An aspartate flanked by a lysine and, a helical turn away, a histidine and a leucine marks the site examined here on a DUF3284 domain-containing protein from Listeria. Neighbouring strands and loops add threonines, leucines and further charged residues. The binder is an antibody Fv, whose heavy (HC) and light (LC) variable domains are each numbered sequentially. All structures and outcomes below are computed, and none has been checked in the laboratory.

Target sequence: MIPIKKIHLFLDKFFGEIQNYTEKDYGKRFDGIENMANESILQEMKGAGSEVETASHNIEFENKLTGLTVYQDREKPLHFFIKMELEYHTKTFENKSYFLAEVTLQKQKEDYFMTNYTALGSIQQTTEA

Starting Fv: VH: EVKLLESGPGLVQPSQTLSLTCTVSGFDVTEYFISWVRQPPGKGLEWIAAIDFEEETEYNSALKSRLSINRDTSKSQVFLKMNSLQTEDTAIYFCTRAPFFSTDDYWGPGTMVTVSS VL: DIQMTQSPPSLSASLGDKVTITCQASQDINEYLAWYQQKPGKAPRQLIRYATRLDLGTPSRFSGSGSGRDFSFSISNVASEDIASYYCLQLYGELTFGAGTKLEIK

Predicted complex (target, then binder):
């Protein structure tokens, strides 16, 4: 059994689907992860991105998840703090940031399911193209 | 700059114990998985062990009885020990930073270990 | 134990060709498969994660497909810098590399 490897793979797949996109596939970010989290979590994340979806018809852009660090809460099983490294760019602009969140997972057979998600905020690294 | 560098004995005799060190720099060893992968000359890659950011360990099941992995965070080092060496353990040994868990892929240049009988 | 059957063991291609390498798992591994490139005398490099997702810096002429048990890796417009051995890695269970495919240029 390799639970910590599978937890990391689960989180990397989940946030990789959400955070790796271009203007062409932004609206499809949730298609591969609908069975990985409670519907309320997915709806919260979809609502947070509505402004980006509107802009996708007007400019070319790309967002990349370039790092994922997972910190286990030693006092709560299957509760994690995560730090995502994100790079966003267009033809004229580039931005690096950290996005911080906490999550709770539930084990289901040989895999996991996200039952809680709380966005903690973002920190700008201020990299200009 | 992220770097990993393996060091070890080069030549060892059968039945002896191999001790390898992976020295890392440019990142906090407690935040990533570190794995050992070996490659016999002219052959393919074989994963052998890993240690995560919580010091949880994982071993190749065929080798598990002979392996141990641990780390010293104050020296930014990860250690691999392999007991009861055989000539089939001759290989280049690589350490790598979690190439299968994160978006980044970093490897050391590898160190050759020859087990001669 | 999960076995990975990679084929072919070697491949010869001309510059500009499209080549395809396959890996088959002995059981369903979902999408937990990566593809690695190893140039002669160098450490391996991950090109693709989760079967289809290109890693940062992987040229777009590389692609991966498949899920479950059957996986493919393709290089379109093969270039001289693509001379390497290629390996799949399954991550569903105990980490297991395929046997590898050596790509040579005619």
């Amino acid at each position: 059994m390799i639970p910590i490897k599978k937890i990391h793979l689960f989180l990397d797949k989940f946030f990789g689907e959400i955070q790796n996109y271009t203007e062409k596939d932004y609206g499809k970010r949730f298609d591969g992860i609908e069975n990985m989290a409670n519907e309320s979590i997915l709806q919260e994340m979809k609502g947070a991105g509505s402004e980006v979806e509107t802009a996708s018809h007007n400019i070319e852009f790309e967002n990349k998840l370039t790092g994922l660090t997972v910190y286990q809460d030693r006092e709560k099983p299957l509760h994690f703090f995560i730090k995502m490294e994100l790079e966003y760019h267009t033809k004229t602009f580039e931005n690096k940031s950290y996005f911080l969140a906490e999550v709770t997972l539930q084990k289901q057979k040989e895999d996991y399911f996200m039952t809680n998600y709380t966005a903690l905020g973002s920190i700008q690294q201020t990299t200009e193209a | 700059e992220v770097k990993l560098l393996e060091s070890g004995p080069g030549l060892v005799q059968p039945s002896q114990t191999l001790s390898l060190t992976c020295t890392v720099s440019g990142f906090d060893v407690t935040e990533y998985f570190i794995s050992w992968v070996r490659q016999p000359p002219g052959k393919g890659l074989e994963w052998i062990a890993a240690i995560d950011f919580e010091e949880e360990t994982e071993y190749n099941s065929a080798l598990k009885s002979r392996l141990s992995i641990n780390r010293d965070t104050s020296k930014s080092q990860v250690f691999l020990k392999m007991n009861s060496l055989q000539t089939e353990d001759t290989a280049i040994y690589f350490c790598t930073r979690a190439p299968f868990f994160s978006t980044d892929d970093y490897w050391g240049p590898g160190t050759m270990v020859t087990v001669s009988s | 134990d999960i076995q990975m059957t990679q084929s072919p063991p070697s491949l010869s291609a001309s510059l500009g060709d499209k080549v395809t390498i396959t890996c088959q798992a002995s059981q369903d591994i979902n999408e937990y498969l990566a593809w690695y490139q190893q140039k002669p005398g160098k450490a391996p490099r991950q090109l693709i994660r989760y079967a289809t997702r290109l890693d940062l810096g992987t040229p777009s002429r590389f692609s991966g497909s498949g899920s479950g048990r059957d996986f493919s890796f393709s290089i379109s417009n093969v270039a001289s810098e693509d001379i390497a051995s290629y390996y799949c890695l399954q991550l569903y269970g105990e980490l297991t590399f395929g046997a590898g495919t050596k790509l040579e240029i005619k």

## Step 1: HC 33 and LC 91

With tyrosine in place of HC Phe33 (CDR-H1) and tryptophan in place of LC Leu91 (CDR-L3), the Fv is predicted to bind worse than the starting design. Both side chains grow, but neither Fv can be placed reliably on the target, so crowding is only a guess. The starting design is retained.

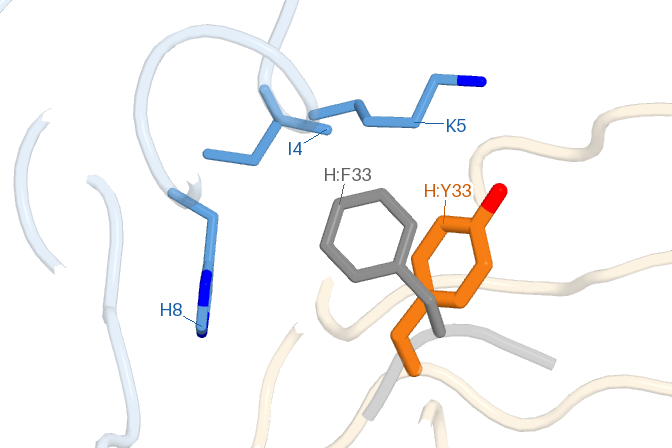
Tyrosine (orange) in place of HC Phe33 (gray), with target Ile4, Lys5 and His8 (blue). These views use one predicted model apiece and draw its polar contacts as dashes; the text goes by what most predictions agree on, which may be fewer bonds.

## Step 2: HC 33 and LC 49

Serine in place of HC Phe33, with histidine in place of LC framework residue Arg49, reduces predicted binding. The pair gives up a hydrophobic ring and a dependable positive charge, though the pose is too uncertain to show whether either matters. Neither replacement is kept.

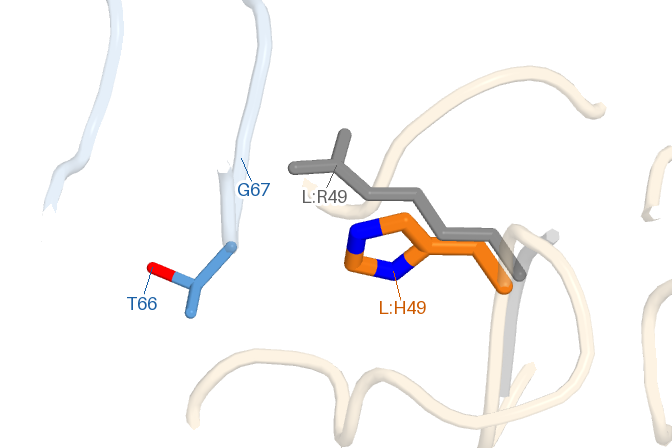
Histidine in place of LC Arg49, with target Thr66 and Gly67 and the old binder overlaid on the new pose.

## Step 3: HC 100 and LC 50

Leucine in place of HC Phe100 (CDR-H3) and threonine in place of LC Tyr50 (CDR-L2) are together predicted to be harmful, and are dropped. Losing the broad surfaces of aromatic rings may be the cost, but there are no trustworthy contacts to support this.

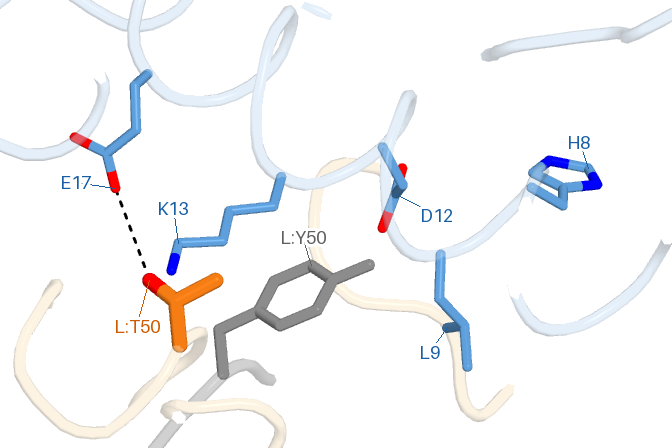
Threonine in place of LC Tyr50, with target Leu9, Asp12 and Lys13.

## Step 4: HC 31

Tyrosine in place of HC Glu31 (CDR-H1) leaves predicted binding essentially unchanged. Trading a carboxylate for an aromatic ring does not settle the Fv on the target, and the starting design stands.

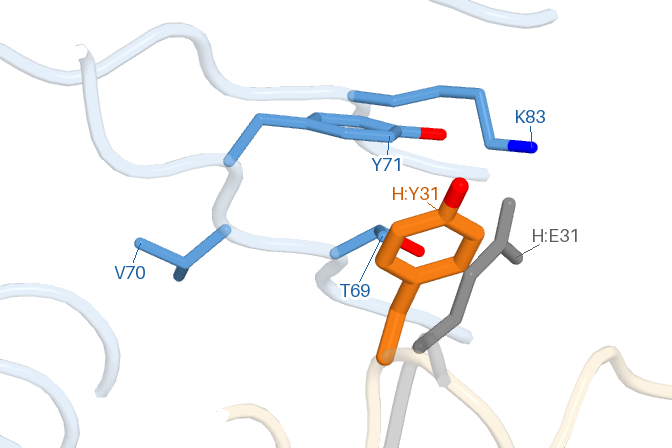
Tyrosine in place of HC Glu31, with target Thr69, Val70, Tyr71 and Lys83.

## Step 5: LC 50 and LC 56

An Fv with leucine in place of LC Tyr50 and threonine in place of LC Leu56, both in CDR-L2, is expected to be a weaker binder. One position loses its ring and hydroxyl while the other becomes smaller and more polar. The unresolved pose offers no explanation, and both are discarded.

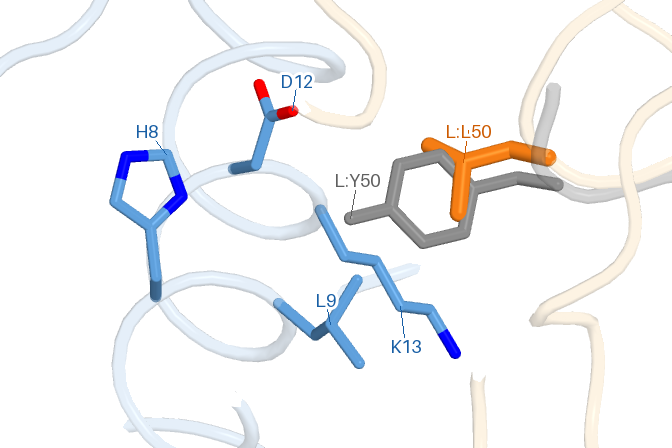
Leucine in place of LC Tyr50, with target His8, Leu9, Asp12 and Lys13.

## Step 6: HC 31 and LC 53

With aspartate in place of HC Glu31 and lysine in place of LC Arg53 (CDR-L2), predicted binding is reduced. Each preserves its charge, so reach or hydrogen-bond geometry may matter, although no reliable complex is available to confirm it. The pair is set aside.

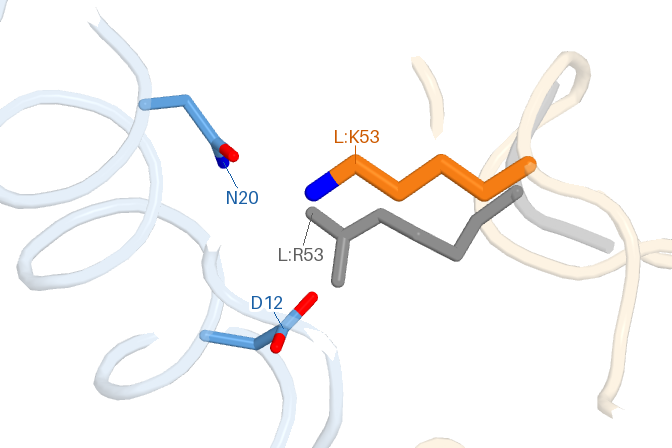
Lysine in place of LC Arg53, with target Asp12 and Asn20 and the old binder overlaid on the new pose.

## Step 7: LC 50 and LC 93

Arginine in place of LC Tyr50 and lysine in place of LC Gly93 (CDR-L3) give an Fv predicted to bind worse. Extra positive charge might suit the target's lysine-rich helix poorly, but the Fv's placement remains uncertain. The starting design is still the best design so far.

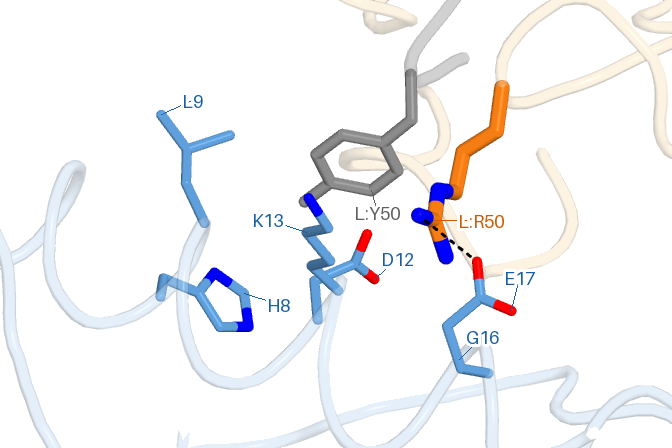
Arginine in place of LC Tyr50, with target Leu9, Asp12, Lys13 and Glu17.

## Step 8: HC 56 and LC 31

With leucine in place of HC Glu56 (CDR-H2) and aspartate in place of LC Glu31 (CDR-L1), predicted binding is improved, and both are carried forward. A well-defined pose now emerges, in which LC Asp31 forms a salt bridge with target Lys13 and HC Leu56 makes no consistent contact. The shorter acid may meet the lysine more readily, or removing a negative charge from the HC may help; the step cannot separate the two.

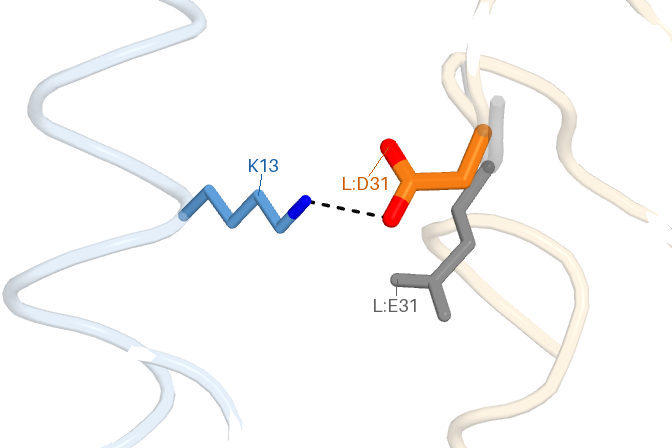
Aspartate in place of LC Glu31, with target Lys13.

## Step 9: LC 32 and LC 53

Valine in place of LC Tyr32 (CDR-L1) and tyrosine in place of LC Arg53 are jointly predicted to be very harmful. In the best design so far, LC Tyr32 rests against target Leu9 and hydrogen-bonds to target Asp111, while LC Arg53 forms a salt bridge with target Glu17 and a hydrogen bond to the backbone of target Asn20. Valine lacks the hydroxyl and tyrosine the charge, which plausibly explains why the pose becomes uncertain again. Neither is kept.

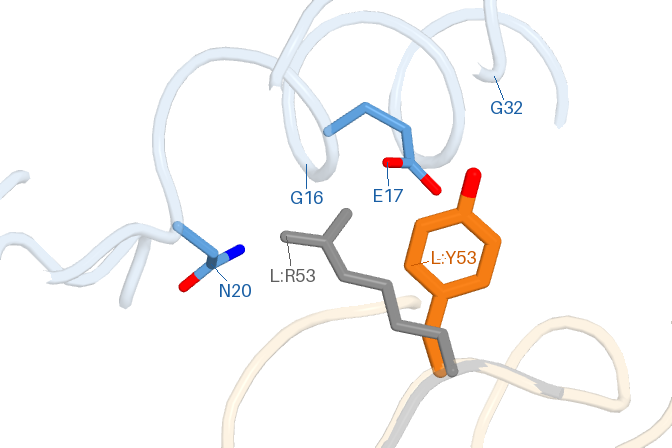
Tyrosine in place of LC Arg53, with target Glu17 and Asn20 and the variant overlaid on the earlier pose.

## Step 10: HC 102 and LC 50

Given tyrosine in place of HC Ser102 (CDR-H3) and glutamine in place of LC Tyr50, the Fv is expected to be a far weaker binder, and is discarded. LC Tyr50 lies against target Lys13 and hydrogen-bonds to target Asp12 and the backbone of target Leu9, whereas HC Ser102 only grazes Asp12. The variant has no dependable pose. Glutamine may not reproduce the ring's packing, or HC 102 may lack room for tyrosine.

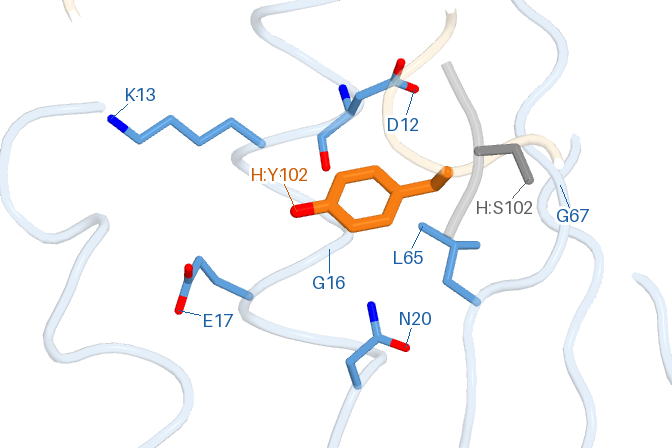
Tyrosine in place of HC Ser102, with target Asp12, Lys13, Gly16 and Leu65.

## Step 11: HC 32

Arginine in place of HC Tyr32 (CDR-H1) is predicted to be helpful and is adopted. The tyrosine hydrogen-bonds to target Glu85; arginine forms a salt bridge with that residue and also hydrogen-bonds to target Thr69. The gain belongs to this replacement alone, probably because the guanidinium group both complements the acid and donates hydrogen bonds in several directions.

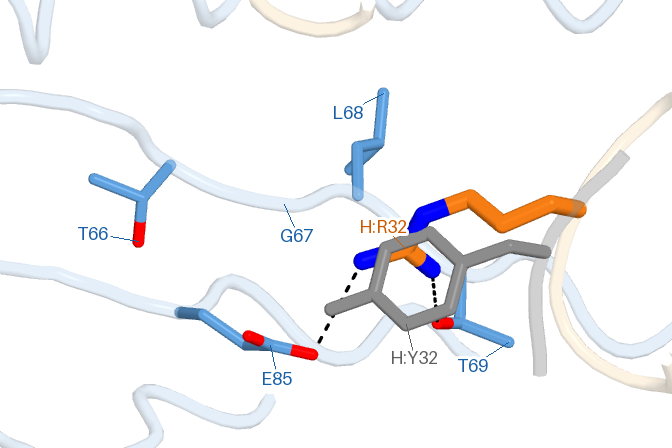
Arginine in place of HC Tyr32, with target Gly67, Thr69 and Glu85.

## Step 12: HC 53 and LC 91

With aspartate in place of HC Phe53 (CDR-H2) and isoleucine in place of LC Leu91, the Fv is predicted to bind better and becomes the best design so far. Local contacts do not explain this. HC Phe53 sits against target His8 and Val70, and LC Leu91 meets target Leu9 while its backbone hydrogen-bonds to target Lys5; their successors merely brush these residues.

The benefit may arise elsewhere. HC Glu54 gains a salt bridge to target Arg74, LC Arg49 gains one to target Asp12, and HC Phe101 reaches target Val70.

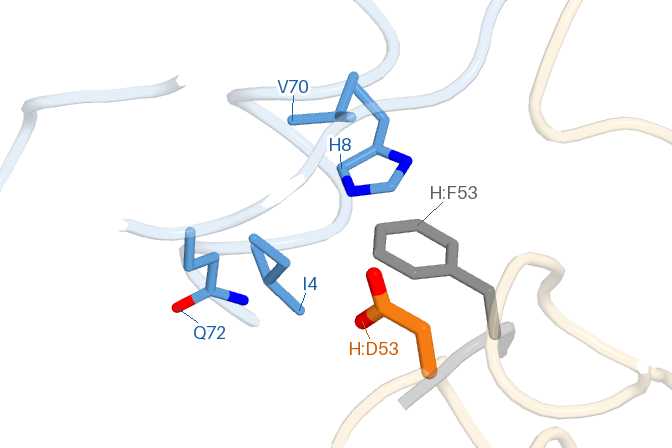
Aspartate in place of HC Phe53, with target Ile4, His8, Val70 and Gln72.

## Step 13: LC 49 and LC 56

Lysine in place of LC Arg49 and glutamate in place of LC Leu56 reduce predicted binding and are not retained. The glutamate keeps leucine's contact with target Lys64 and adds a salt bridge, but the lysine loses arginine's bridge to target Asp12. HC Phe101 also leaves target Leu68 and Val70, and LC Tyr50 loses its hydrogen bond to the backbone of target Leu9. These losses seem to outweigh the new ion pair.

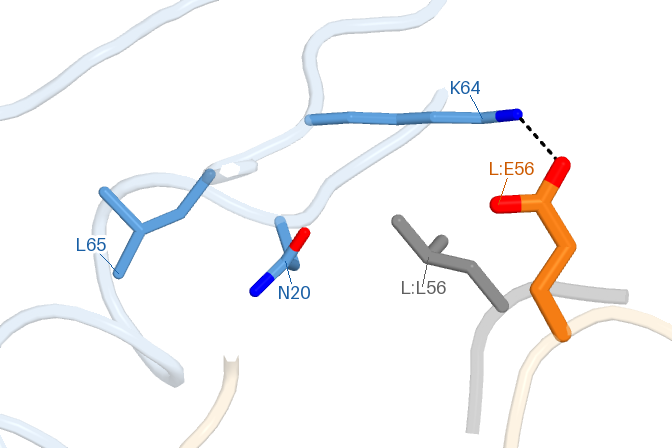
Glutamate in place of LC Leu56, with target Asn20, Lys64 and Leu65.

## Step 14: HC 54 and HC 57

Glutamine in place of HC Glu54 and glutamate in place of HC Thr57, both in CDR-H2, yield what is expected to be a stronger binder, and both are kept. Neither new residue engages the target consistently, and the bridge to target Arg74 disappears.

Contact instead moves from the helix toward the strands. HC Phe33 and Phe101 leave target His8 and HC Phe100 leaves target Lys5, while HC Arg32 settles against target Gly67 and HC Arg97 hydrogen-bonds to the backbone of target Thr66. HC Glu31 also nears the like-charged target Glu85, so the contacts give no clear reason for the gain.

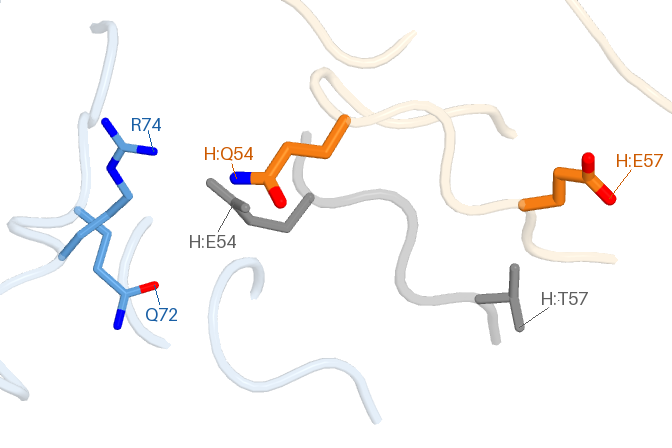
Glutamine in place of HC Glu54 and glutamate in place of HC Thr57, with target Gln72 and Arg74.

## Step 15: HC 56 and HC 101

Tyrosine in place of HC Leu56, combined with isoleucine in place of HC Phe101 (CDR-H3), is predicted to be harmful. HC 56 has no lasting contact either way. The backbone of HC Phe101 hydrogen-bonds to target Asp12, which isoleucine scarcely reaches, perhaps because its β-branching alters the loop. Although HC Phe100 regains target Lys5, HC Glu31 loses target Thr69 and Tyr71, and HC Arg32 loses target Gly67. Both replacements are dropped.

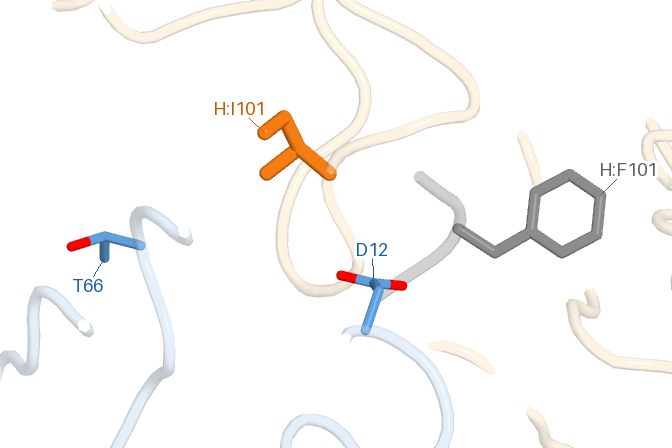
Isoleucine in place of HC Phe101, with target Asp12 and Thr66 and the old binder overlaid on the new pose.

## Step 16: HC 104 and LC 53

With methionine in place of HC Asp104 (CDR-H3) and lysine in place of LC Arg53, predicted binding is greatly reduced, and neither is kept. Lysine preserves the bridge to target Glu17 and adds a hydrogen bond to the backbone of target Asp31. Yet the pose shifts and, despite some new contacts elsewhere, HC Glu31 parts from target Thr69, Tyr71 and Lys83. Neither residue at HC 104 holds onto the target, so the aspartate may support the loop's shape, though its effect is not isolated.

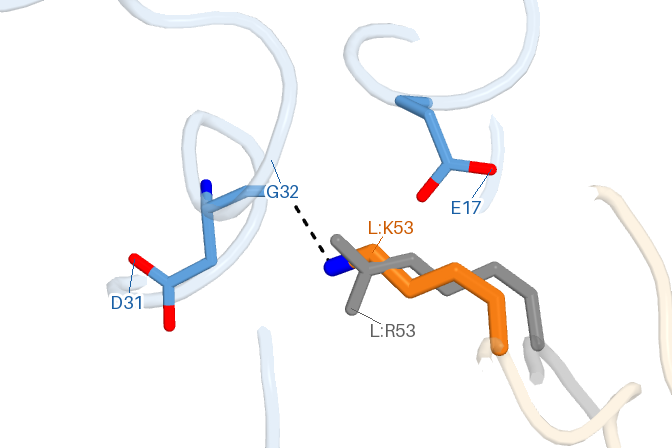
Lysine in place of LC Arg53, with target Glu17, Asp31 and Gly32.

## What the target favors

The best design overall comes from step 14. It has a confidently modelled interface and is predicted to bind far better than the starting Fv, from which it differs by HC Arg32, Asp53, Gln54, Leu56 and Glu57 and LC Asp31 and Ile91.

Final Fv: VH: EVKLLESGPGLVQPSQTLSLTCTVSGFDVTERFISWVRQPPGKGLEWIAAIDDQELEEYNSALKSRLSINRDTSKSQVFLKMNSLQTEDTAIYFCTRAPFFSTDDYWGPGTMVTVSS VL: DIQMTQSPPSLSASLGDKVTITCQASQDINDYLAWYQQKPGKAPRQLIRYATRLDLGTPSRFSGSGSGRDFSFSISNVASEDIASYYCLQIYGELTFGAGTKLEIK

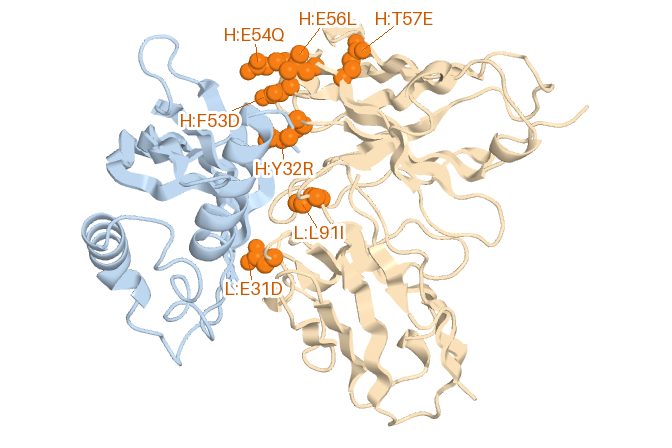
The final complex, with the target pale blue, the binder pale orange and the side chains that differ from the start as orange spheres.

The predictions favor a binder that surrounds target Asp12 with hydrogen-bond donors, here the CDR-H3 backbone, HC Ser102, HC Thr103 and LC Tyr50. Nonpolar side chains cover the adjoining helix, with HC Phe100 on target His8 and Leu9 and LC Ile91 on the same leucine. Complementary charges lie around this centre: arginines at HC 32 and LC 53 face target Glu85 and Glu17, while acids at LC 31, HC 31 and HC 58 face target Lys13, Lys83 and Lys5. Only arginine at HC 32 is shown to improve predicted binding by itself.

The predictions disfavor replacing LC Tyr50, exchanging LC Arg49 or Arg53 even for lysine, and altering CDR-H3 at HC 100 to 102 or 104, although each warning rests on paired replacements. They also favor judging the interface as a whole, since a new salt bridge can accompany weaker predicted binding, and a lost one stronger.